# Side-chain replacements in a minibinder for a Serratia Mor protein

The starting design is an 88-residue, three-helix minibinder directed at a Mor transcription activator family protein from Serratia, possibly a single domain of it.

Target: MDLEQMSDLLPPIVLDLIKLIGYQDTAKLISKIGGITFPVSQGMRNKDNFRRDYIVQAVGKDSAEKIERQLGGDVIYIPRCASALREWRNLELVREYRALLATGVSGRRALLKLCPQYGISDRRAQIILARYTDAGKQMGLL

Starting design: SEEELLKRKEELKEKMTIVLEEFFEYVVEIYRKGKKKPSKEELEKLLEIIDKILDIDDRILYINYKLGIKEEGSDEDYLEEIIDKFEN

Here is the predicted structure of the unmutated complex.
């Protein structure tokens, strides 16, 4: 796994937030309001900006002010990190599975090793493998 | 009840905050070691933390399902697996 794969674990917006408001407040923001898009405003008055109030409720006024000052005037998407992590976990599973097959290990034996390691059922692993095998063929990568 | 589900959802979000903070700190620690790949031990710990995050997320998705909350761009097959996980 190289540095580009690490950026999949920490999207650039998450890294920016960590640098701006720290680990704890970034975690609060994502866990409480992740998965929605926010207009970040520097407005002086509350008009129709209920989502700005959600940011203050999640991380407090100091961190919310930093977000508004640094990112104001933009519409930002605060990721629901679980979706990205699930995709990363799935891709890593596929890579390890393919590596085991390349050494001569059967598909069944590969899954016996990998399913406990990844905390997933055999059925779920087979669904994941089917999805990424088709995508790999379509993209012409492997 | 709906009130009980909402209370449990908030408890899960608090747990998610703790695990996400742990995750961010650990990934940044690995990143600070320069451009080397994570070790086998580091990868295993990453997967362990990610498993905790995904389990909490699964539980939140299940509560949302029971509350009738629809998520944008949801995976119907995955939602069926979540339902089976918590109802069996």
């Amino acid at each position: 796994m190289d540095l580009e794969q690490m950026s999949d674990l920490l999207p650039p917006i998450v890294l920016d937030l960590i640098k701006l408001i720290g680990y704890q407040d970034t975690a609060k923001l994502i866990s409480k309001i992740g998965g929605i898009t926010f207009p970040v405003s520097q407005g002086m008055r509350n008009k129709d900006n209920f989502r700005r109030d959600y940011i203050v409720q999640a991380v407090g006024k100091d961190s919310a002010e930093k977000i508004e000052r640094q990112l104001g005037g933009d519409v930002i998407y605060i990721p629901r990190c679980a979706s990205a992590l699930r995709e990363w976990r799935n891709l890593e599973l596929v890579r390890e599975y393919r590596a085991l097959l390349a050494t001569g290990v059967s598909g069944r034996r590969a899954l016996l090793k990998l399913c406990p390691q990844y905390g997933i059922s055999d059925r779920r692993a087979q669904i994941i493998l089917a999805r990424y095998t088709d995508a790999g063929k379509q993209m012409g990568l492997l | 009840s709906e009130e009980e589900l909402l209370k449990r959802k908030e408890e899960l979000k608090e747990k998610m905050t703790i695990v996400l903070e742990e995750f961010f700190e650990y990934v940044v620690e690995i990143y600070r070691k320069g451009k080397k790949k994570p070790s086998k031990e580091e990868l295993e710990k990453l997967l362990e933390i990610i498993d905790k995050i995904l389990d909490i997320d699964d539980r939140i998705l299940y509560i949302n399902y029971k509350l009738g909350i629809k998520e944008e761009g949801s995976d119907e097959d995955y939602l069926e697996e979540i339902i089976d996980k918590f109802e069996n």

The binder's first helix lies across a largely nonpolar surface that includes target L10, I18, Y23 and I30. Its second follows the target helix bearing L85, R86 and W88, and its third reaches target R124 and I127. Structures and binding effects here are model predictions, and experiments might show otherwise.

Each mutant is built from, and compared with, the best design so far, called the incumbent. Replacements are always in the binder.

## 1. Positions 24 and 78

F24->Y adds a hydroxyl to a ring surrounded by target L10, V14, I18, Y23, T26, A27, I30 and C81. Y78->F removes one from a residue that hydrogen-bonds to target R86 and contacts R124. Predicted affinity falls sharply, and the mutant is discarded. No reliable binding arrangement emerges. Burying a hydroxyl in a nonpolar pocket is a plausible cause, though the two replacements are not separated.

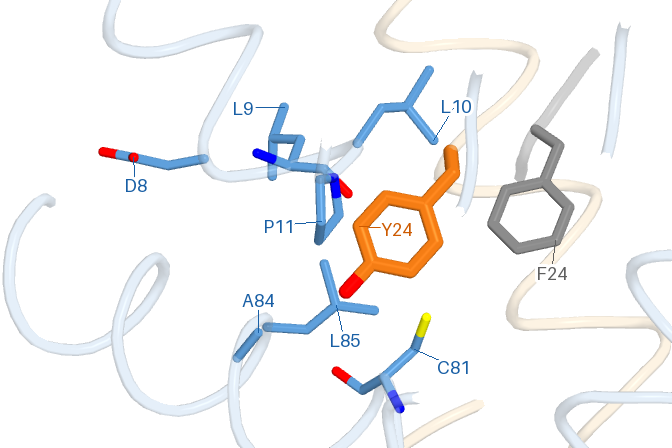
F24->Y overlaid on the incumbent's pose near target L9, L10 and C81, with the old side chain gray, the new one orange and target residues blue. Only one of the repeated predictions is pictured each time, with dashes for its possible hydrogen bonds; only those that persist from model to model count as bonds in the text.

## 2. Positions 10, 31 and 46

This mutant combines E10->N, Y31->K and L46->N. Y31 rests against target L3, while E10 only grazes target K32 and L46 target M1 and L9. Predicted binding is reduced, so the incumbent stays. K31 meets target S7, N46 meets target M6, and N10 has no lasting partner. Contacts around the target's N-terminus are reshuffled, but they do not identify a single cause.

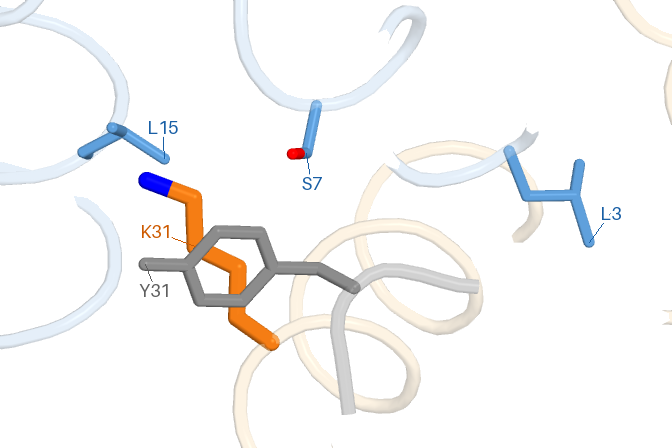
Y31->K with target L3, S7 and L15.

## 3. Positions 23 and 25

F23->W enlarges a ring touching target L9 and L85, and E25->D shortens a side chain touching target Y23. The pair is predicted to weaken binding greatly and is dropped. W23 adds target L10 to its contacts, but D25 loses its partner and binder F24 loses target I30 and C81. The bulkier ring may unseat its neighbor.

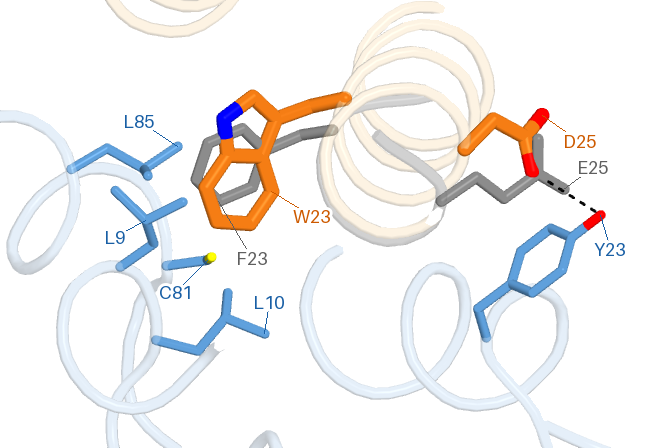
F23->W and E25->D with target L9, L10, Y23, C81 and L85.

## 4. Positions 13 and 54

K13->Q alters a residue at the fringe of target S31 and K32, while L54->D puts an acid where leucine contacts target A82 and R86. The incumbent survives, as predicted affinity falls steeply. Q13 remains peripheral, and D54 forms salt bridges with target R86, R89 and R124. These may not repay the cost of stripping water from a carboxylate and giving up leucine's packing.

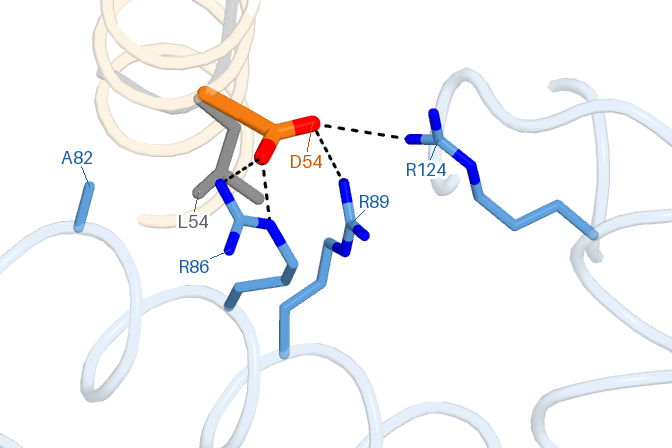
L54->D with target A82, R86, R89 and R124.

## 5. Positions 25, 47 and 77

The replacements are E25->K, L47->K and D77->E. Beforehand, E25 touches target Y23, L47 touches target W88 and Y118, and D77 has no stable partner. Predicted binding is improved, and this mutant becomes the incumbent.

K25 keeps its contact, while K47 lies against target W88 and E92, although near the like-charged R95. E77 just reaches target I127 and R131. Lysine's hydrocarbon stem can cover a ring while its tip stays in water, and glutamate reaches farther than aspartate; either may help.

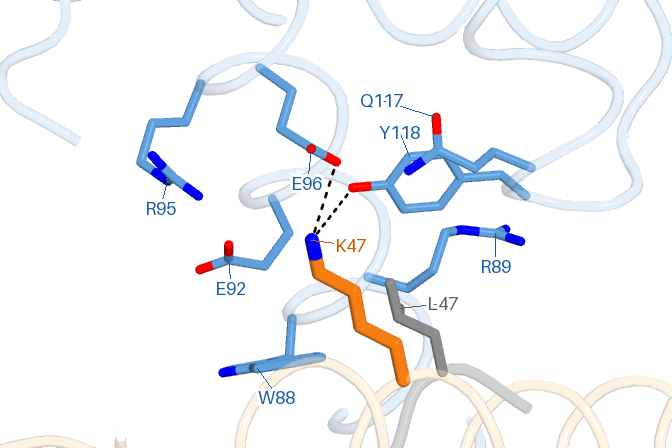
L47->K with target W88, E92, R95 and Y118.

## 6. Positions 50 and 78

I50->R replaces a residue touching target L85 and W88. Y78->V removes the ring that contacts target R124 and hydrogen-bonds to R86. Together they are predicted to strengthen binding, and both are carried forward in a new incumbent.

R50 keeps the old contacts and adds target R89, whereas V78 touches only target R86. Elsewhere, binder Y31 gains a hydrogen bond to the backbone of target M6. Arginine's long stem may preserve packing along W88, but neither replacement can be credited alone.

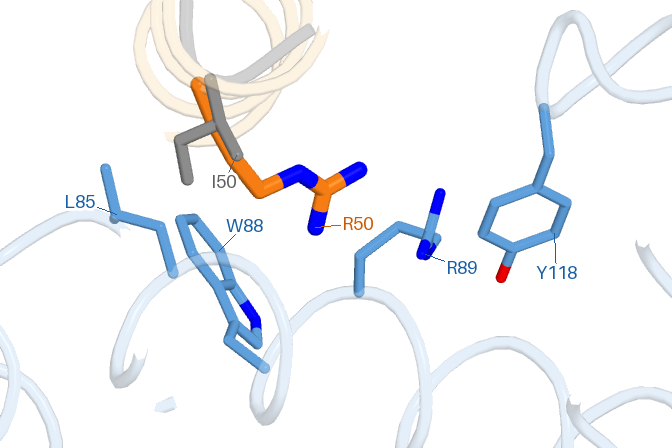
I50->R with target L85, W88, R89 and Y118.

## 7. Positions 27 and 31

V27->A trims a residue touching target L10. Y31->R replaces a ring that contacts target L3 and M6 and hydrogen-bonds to the backbone of M6 and S7. Predicted binding is essentially unchanged, and the incumbent is kept. A27 still reaches target L10, while R31 only brushes target L10 and L15, suggesting that the tyrosine's bonds are dispensable.

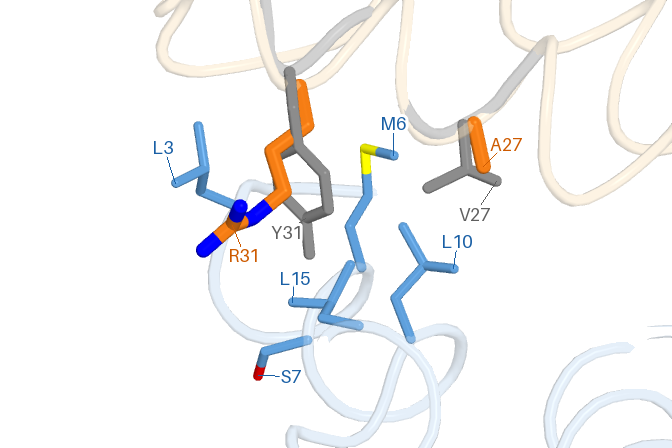
Y31->R and V27->A with target L3, M6, S7, L10 and L15.

## 8. Positions 24 and 61

F24->R introduces a charge into the pocket around target V14, I18 and I30. It accompanies L61->M, at the margin of target R80 and R86. A large fall in predicted affinity rules this mutant out. It cannot be placed on the target with confidence. Burying a charge is the likelier cause, since methionine is a mild change at a peripheral site.

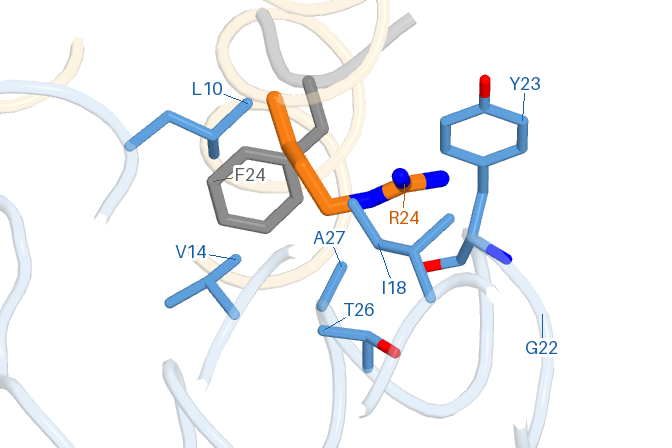
F24->R overlaid on the incumbent's pose near target L10, V14, I18 and Y23.

## 9. Positions 37 and 77

K37->Y alters a loop residue beside target D2, and E77->Q neutralizes an acid paired with target R131. Predicted affinity holds about level, leaving the incumbent in place. Y37 touches target M1 and D2, and Q77 still contacts target R131 without the salt bridge. That ion pair may be worth little, as is common for those exposed to water.

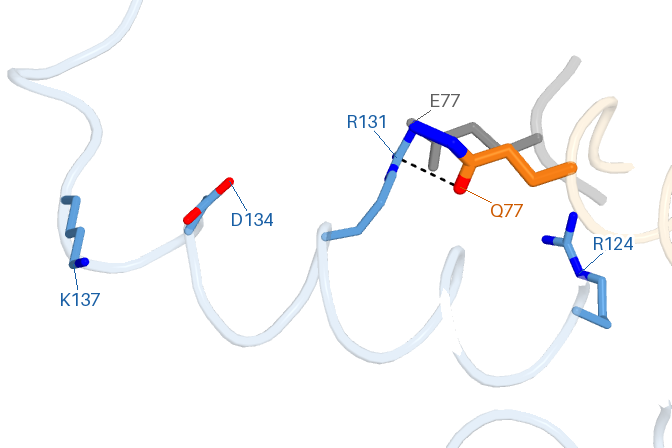
E77->Q with target R124 and R131.

## 10. Positions 20 and 58

L20->V shortens a residue touching target I30, and D58->G removes salt bridges to target R86 and R124. Predicted binding is much reduced, and neither is retained. The binder shifts, both new residues lack steady partners, and binder E10 and E14 separate from target K32. Valine may be too short to reach, and glycine may destabilize the binder's second helix.

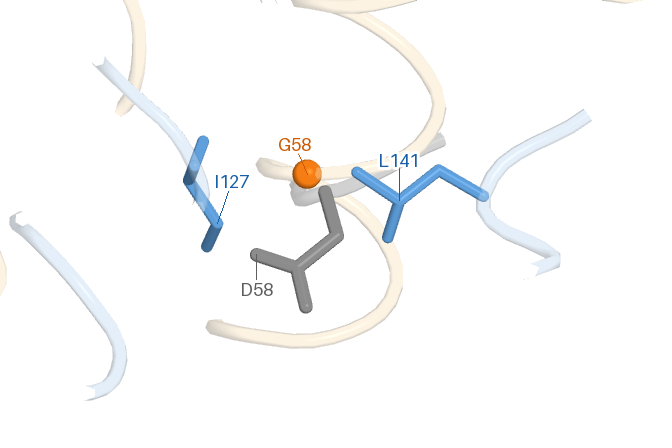
D58->G with target I127 and L141, the incumbent overlaid on the mutant's pose.

## 11. Positions 21, 46 and 72

Here E21->D joins L46->F and E72->S. E21 contacts target Y23 and Q24, L46 contacts target W88, and E72 lies against target G35 while hydrogen-bonding to Y77 and, through its backbone, to R80. The combination is predicted to weaken binding and is set aside.

D21 hydrogen-bonds to the backbone of target Q24, F46 adds target M6, and S72 scarcely reaches target G35. Binder Y31 also loses its backbone partners. The cost may be spread over several sites.

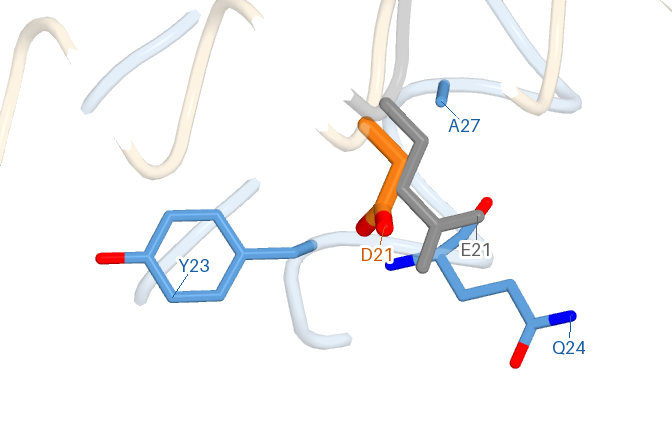
E21->D with target Y23, Q24 and A27.

## 12. Positions 61, 76 and 78

L61->Q alters a marginal neighbor of target R80 and R86, E76->P a residue with no regular contact, and V78->D one touching target R86. There is no clear change in predicted binding, so the incumbent remains. Q61 and P76 stay peripheral, while D78 pairs with target R86 and R131. Binder E72 loses its hydrogen bonds, perhaps offsetting any gain.

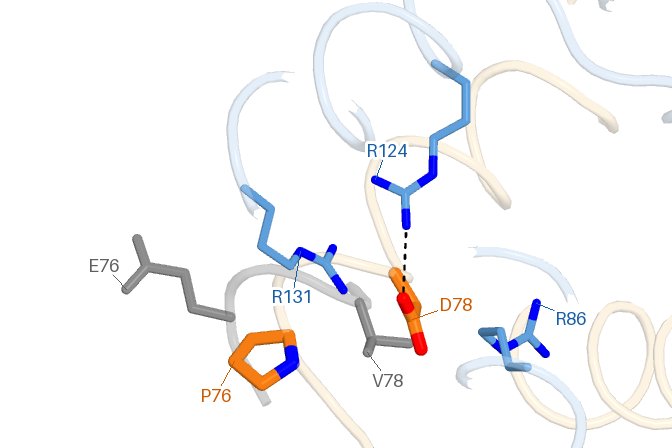
V78->D and E76->P with target R86, R124 and R131.

## 13. Positions 23, 24 and 77

F23->L and F24->N replace the rings facing target L9 and L85 and the adjacent nonpolar pocket, respectively. E77->F removes the acid paired with target R131. Predicted affinity falls heavily, and the mutant is rejected. Its placement is too uncertain to assign contacts. A small, polar asparagine probably leaves the pocket unfilled, though the other replacements may contribute.

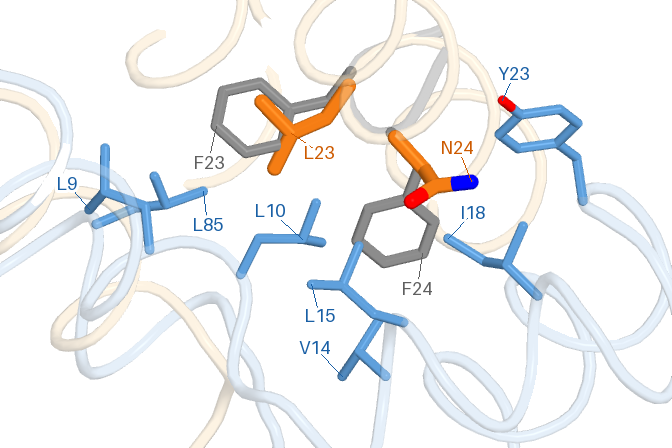
F24->N and F23->L overlaid on the incumbent's pose near target L9, L10, I18 and L85.

## 14. Positions 23 and 37

F23->Q makes the neighbor of target L9 and L85 polar, and K37->E reverses the charge beside target D2. Predicted binding is about the same, and the incumbent stands. Q23 makes only glancing contact, and E37 stays against target D2. Read alongside mutant 3, this suggests that position 23 tolerates losing bulk more readily than gaining it.

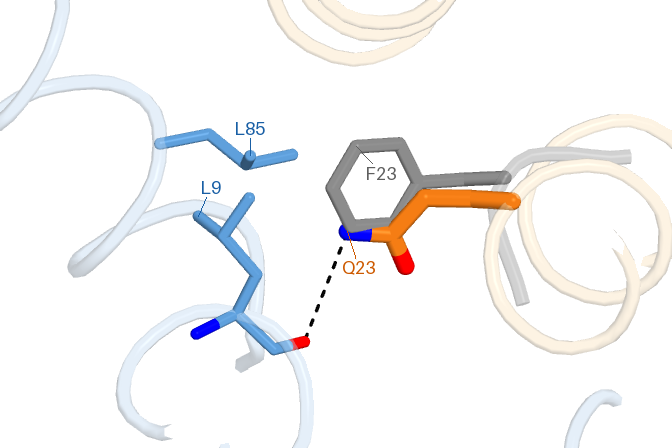
F23->Q with target L9 and L85.

## 15. Positions 31 and 57

Y31->H shrinks the ring beside target L3, M6 and S7. D57->N neutralizes a residue that touches target A82 and pairs with R80 and R86. The pair leaves predicted affinity much as it was and is not adopted. H31 retains only target L3, and N57 only target A82. Neither the lost hydrogen bonds nor these salt bridges appear essential.

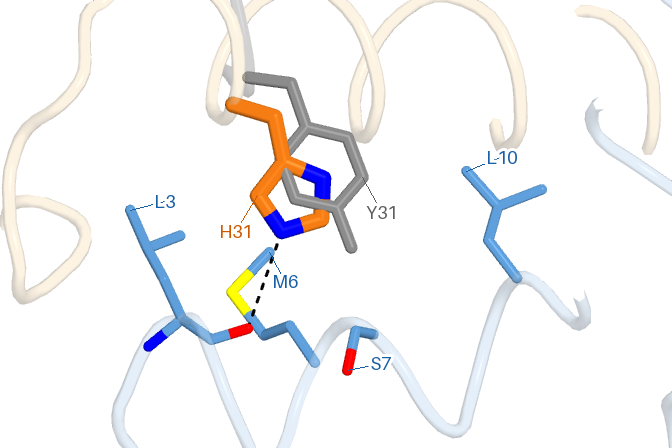
Y31->H with target L3, M6, S7 and L10.

## 16. Positions 51 and 58

D51->N and D58->A remove acids, the first grazing target R89 and the second paired with target R86 and R124. The incumbent is retained, with predicted binding effectively unchanged. N51 loses contact and A58 merely skims target R86, but binder E77 picks up target R124. Neighboring acids may cover for one another. The loss in mutant 10 therefore probably reflects glycine or L20->V more than the missing charge.

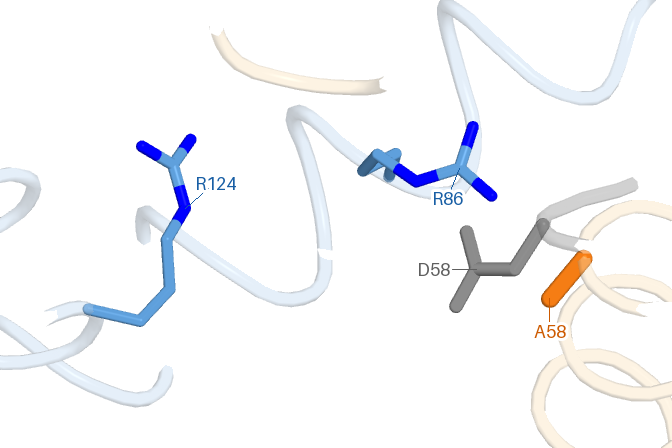
D58->A with target R86 and R124.

## 17. Positions 24 and 54

F24->V shrinks the residue in the nonpolar pocket, and L54->W enlarges one lying against target L85, R86 and R89. These replacements are predicted to weaken binding severely and are discarded. No dependable complex is obtained. Both residues remain hydrophobic, so shape is the likely problem: valine may leave a cavity, and tryptophan may crowd the target helix.

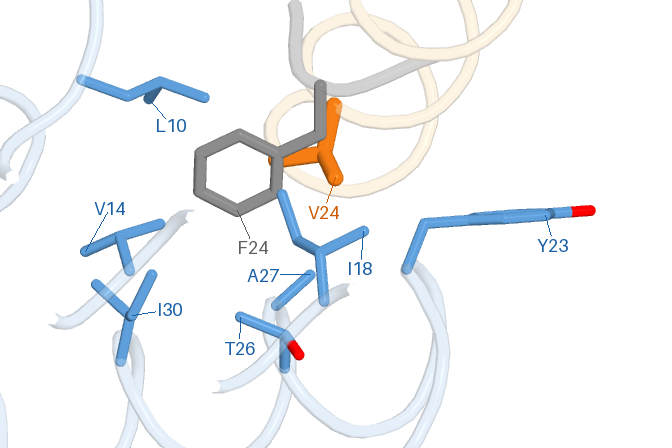
F24->V overlaid on the incumbent's pose near target L10, V14, I18, Y23 and I30.

## The resulting design and the target's preferences

The best design overall is mutant 6, carrying E25->K, L47->K, D77->E, I50->R and Y78->V. Its interface is modelled with confidence, and predicted binding is improved over the start.

Final design: SEEELLKRKEELKEKMTIVLEEFFKYVVEIYRKGKKKPSKEELEKLKEIRDKILDIDDRILYINYKLGIKEEGSDEEVLEEIIDKFEN

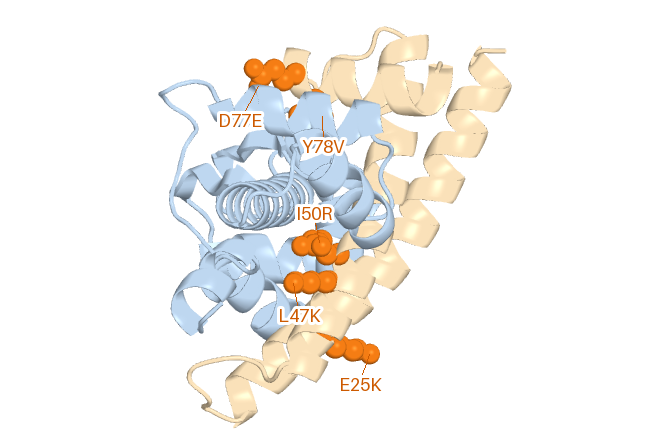
The final complex, with the target pale blue, the binder pale orange and side chains that differ from the start as orange spheres.

The predictions most consistently favor phenylalanine at binder position 24, filling the pocket lined by target L10, V14, I18, Y23, A27, I30 and C81. Every mutant that changes it loses a reliable placement, although each carries other replacements too. With the same caveat, they favor leucine at 20, against target I30, and at 54, against target L85, R86 and R89.

Beside target W88, the predictions favor long side chains with hydrocarbon stems and charged tips, as with binder K47 and R50. Binder acids such as D57, D58, E77 and E81 complement the target's arginines, but the individual salt bridges tested appear expendable. Binder positions 27, 31, 37 and 78 allow some variety.

The predictions argue against polar, charged or undersized residues at binder position 24, an acid or a bulky ring at 54, extra bulk at 23, and possibly glycine at 58. Overall, they favor a closely fitted nonpolar center over additional salt bridges.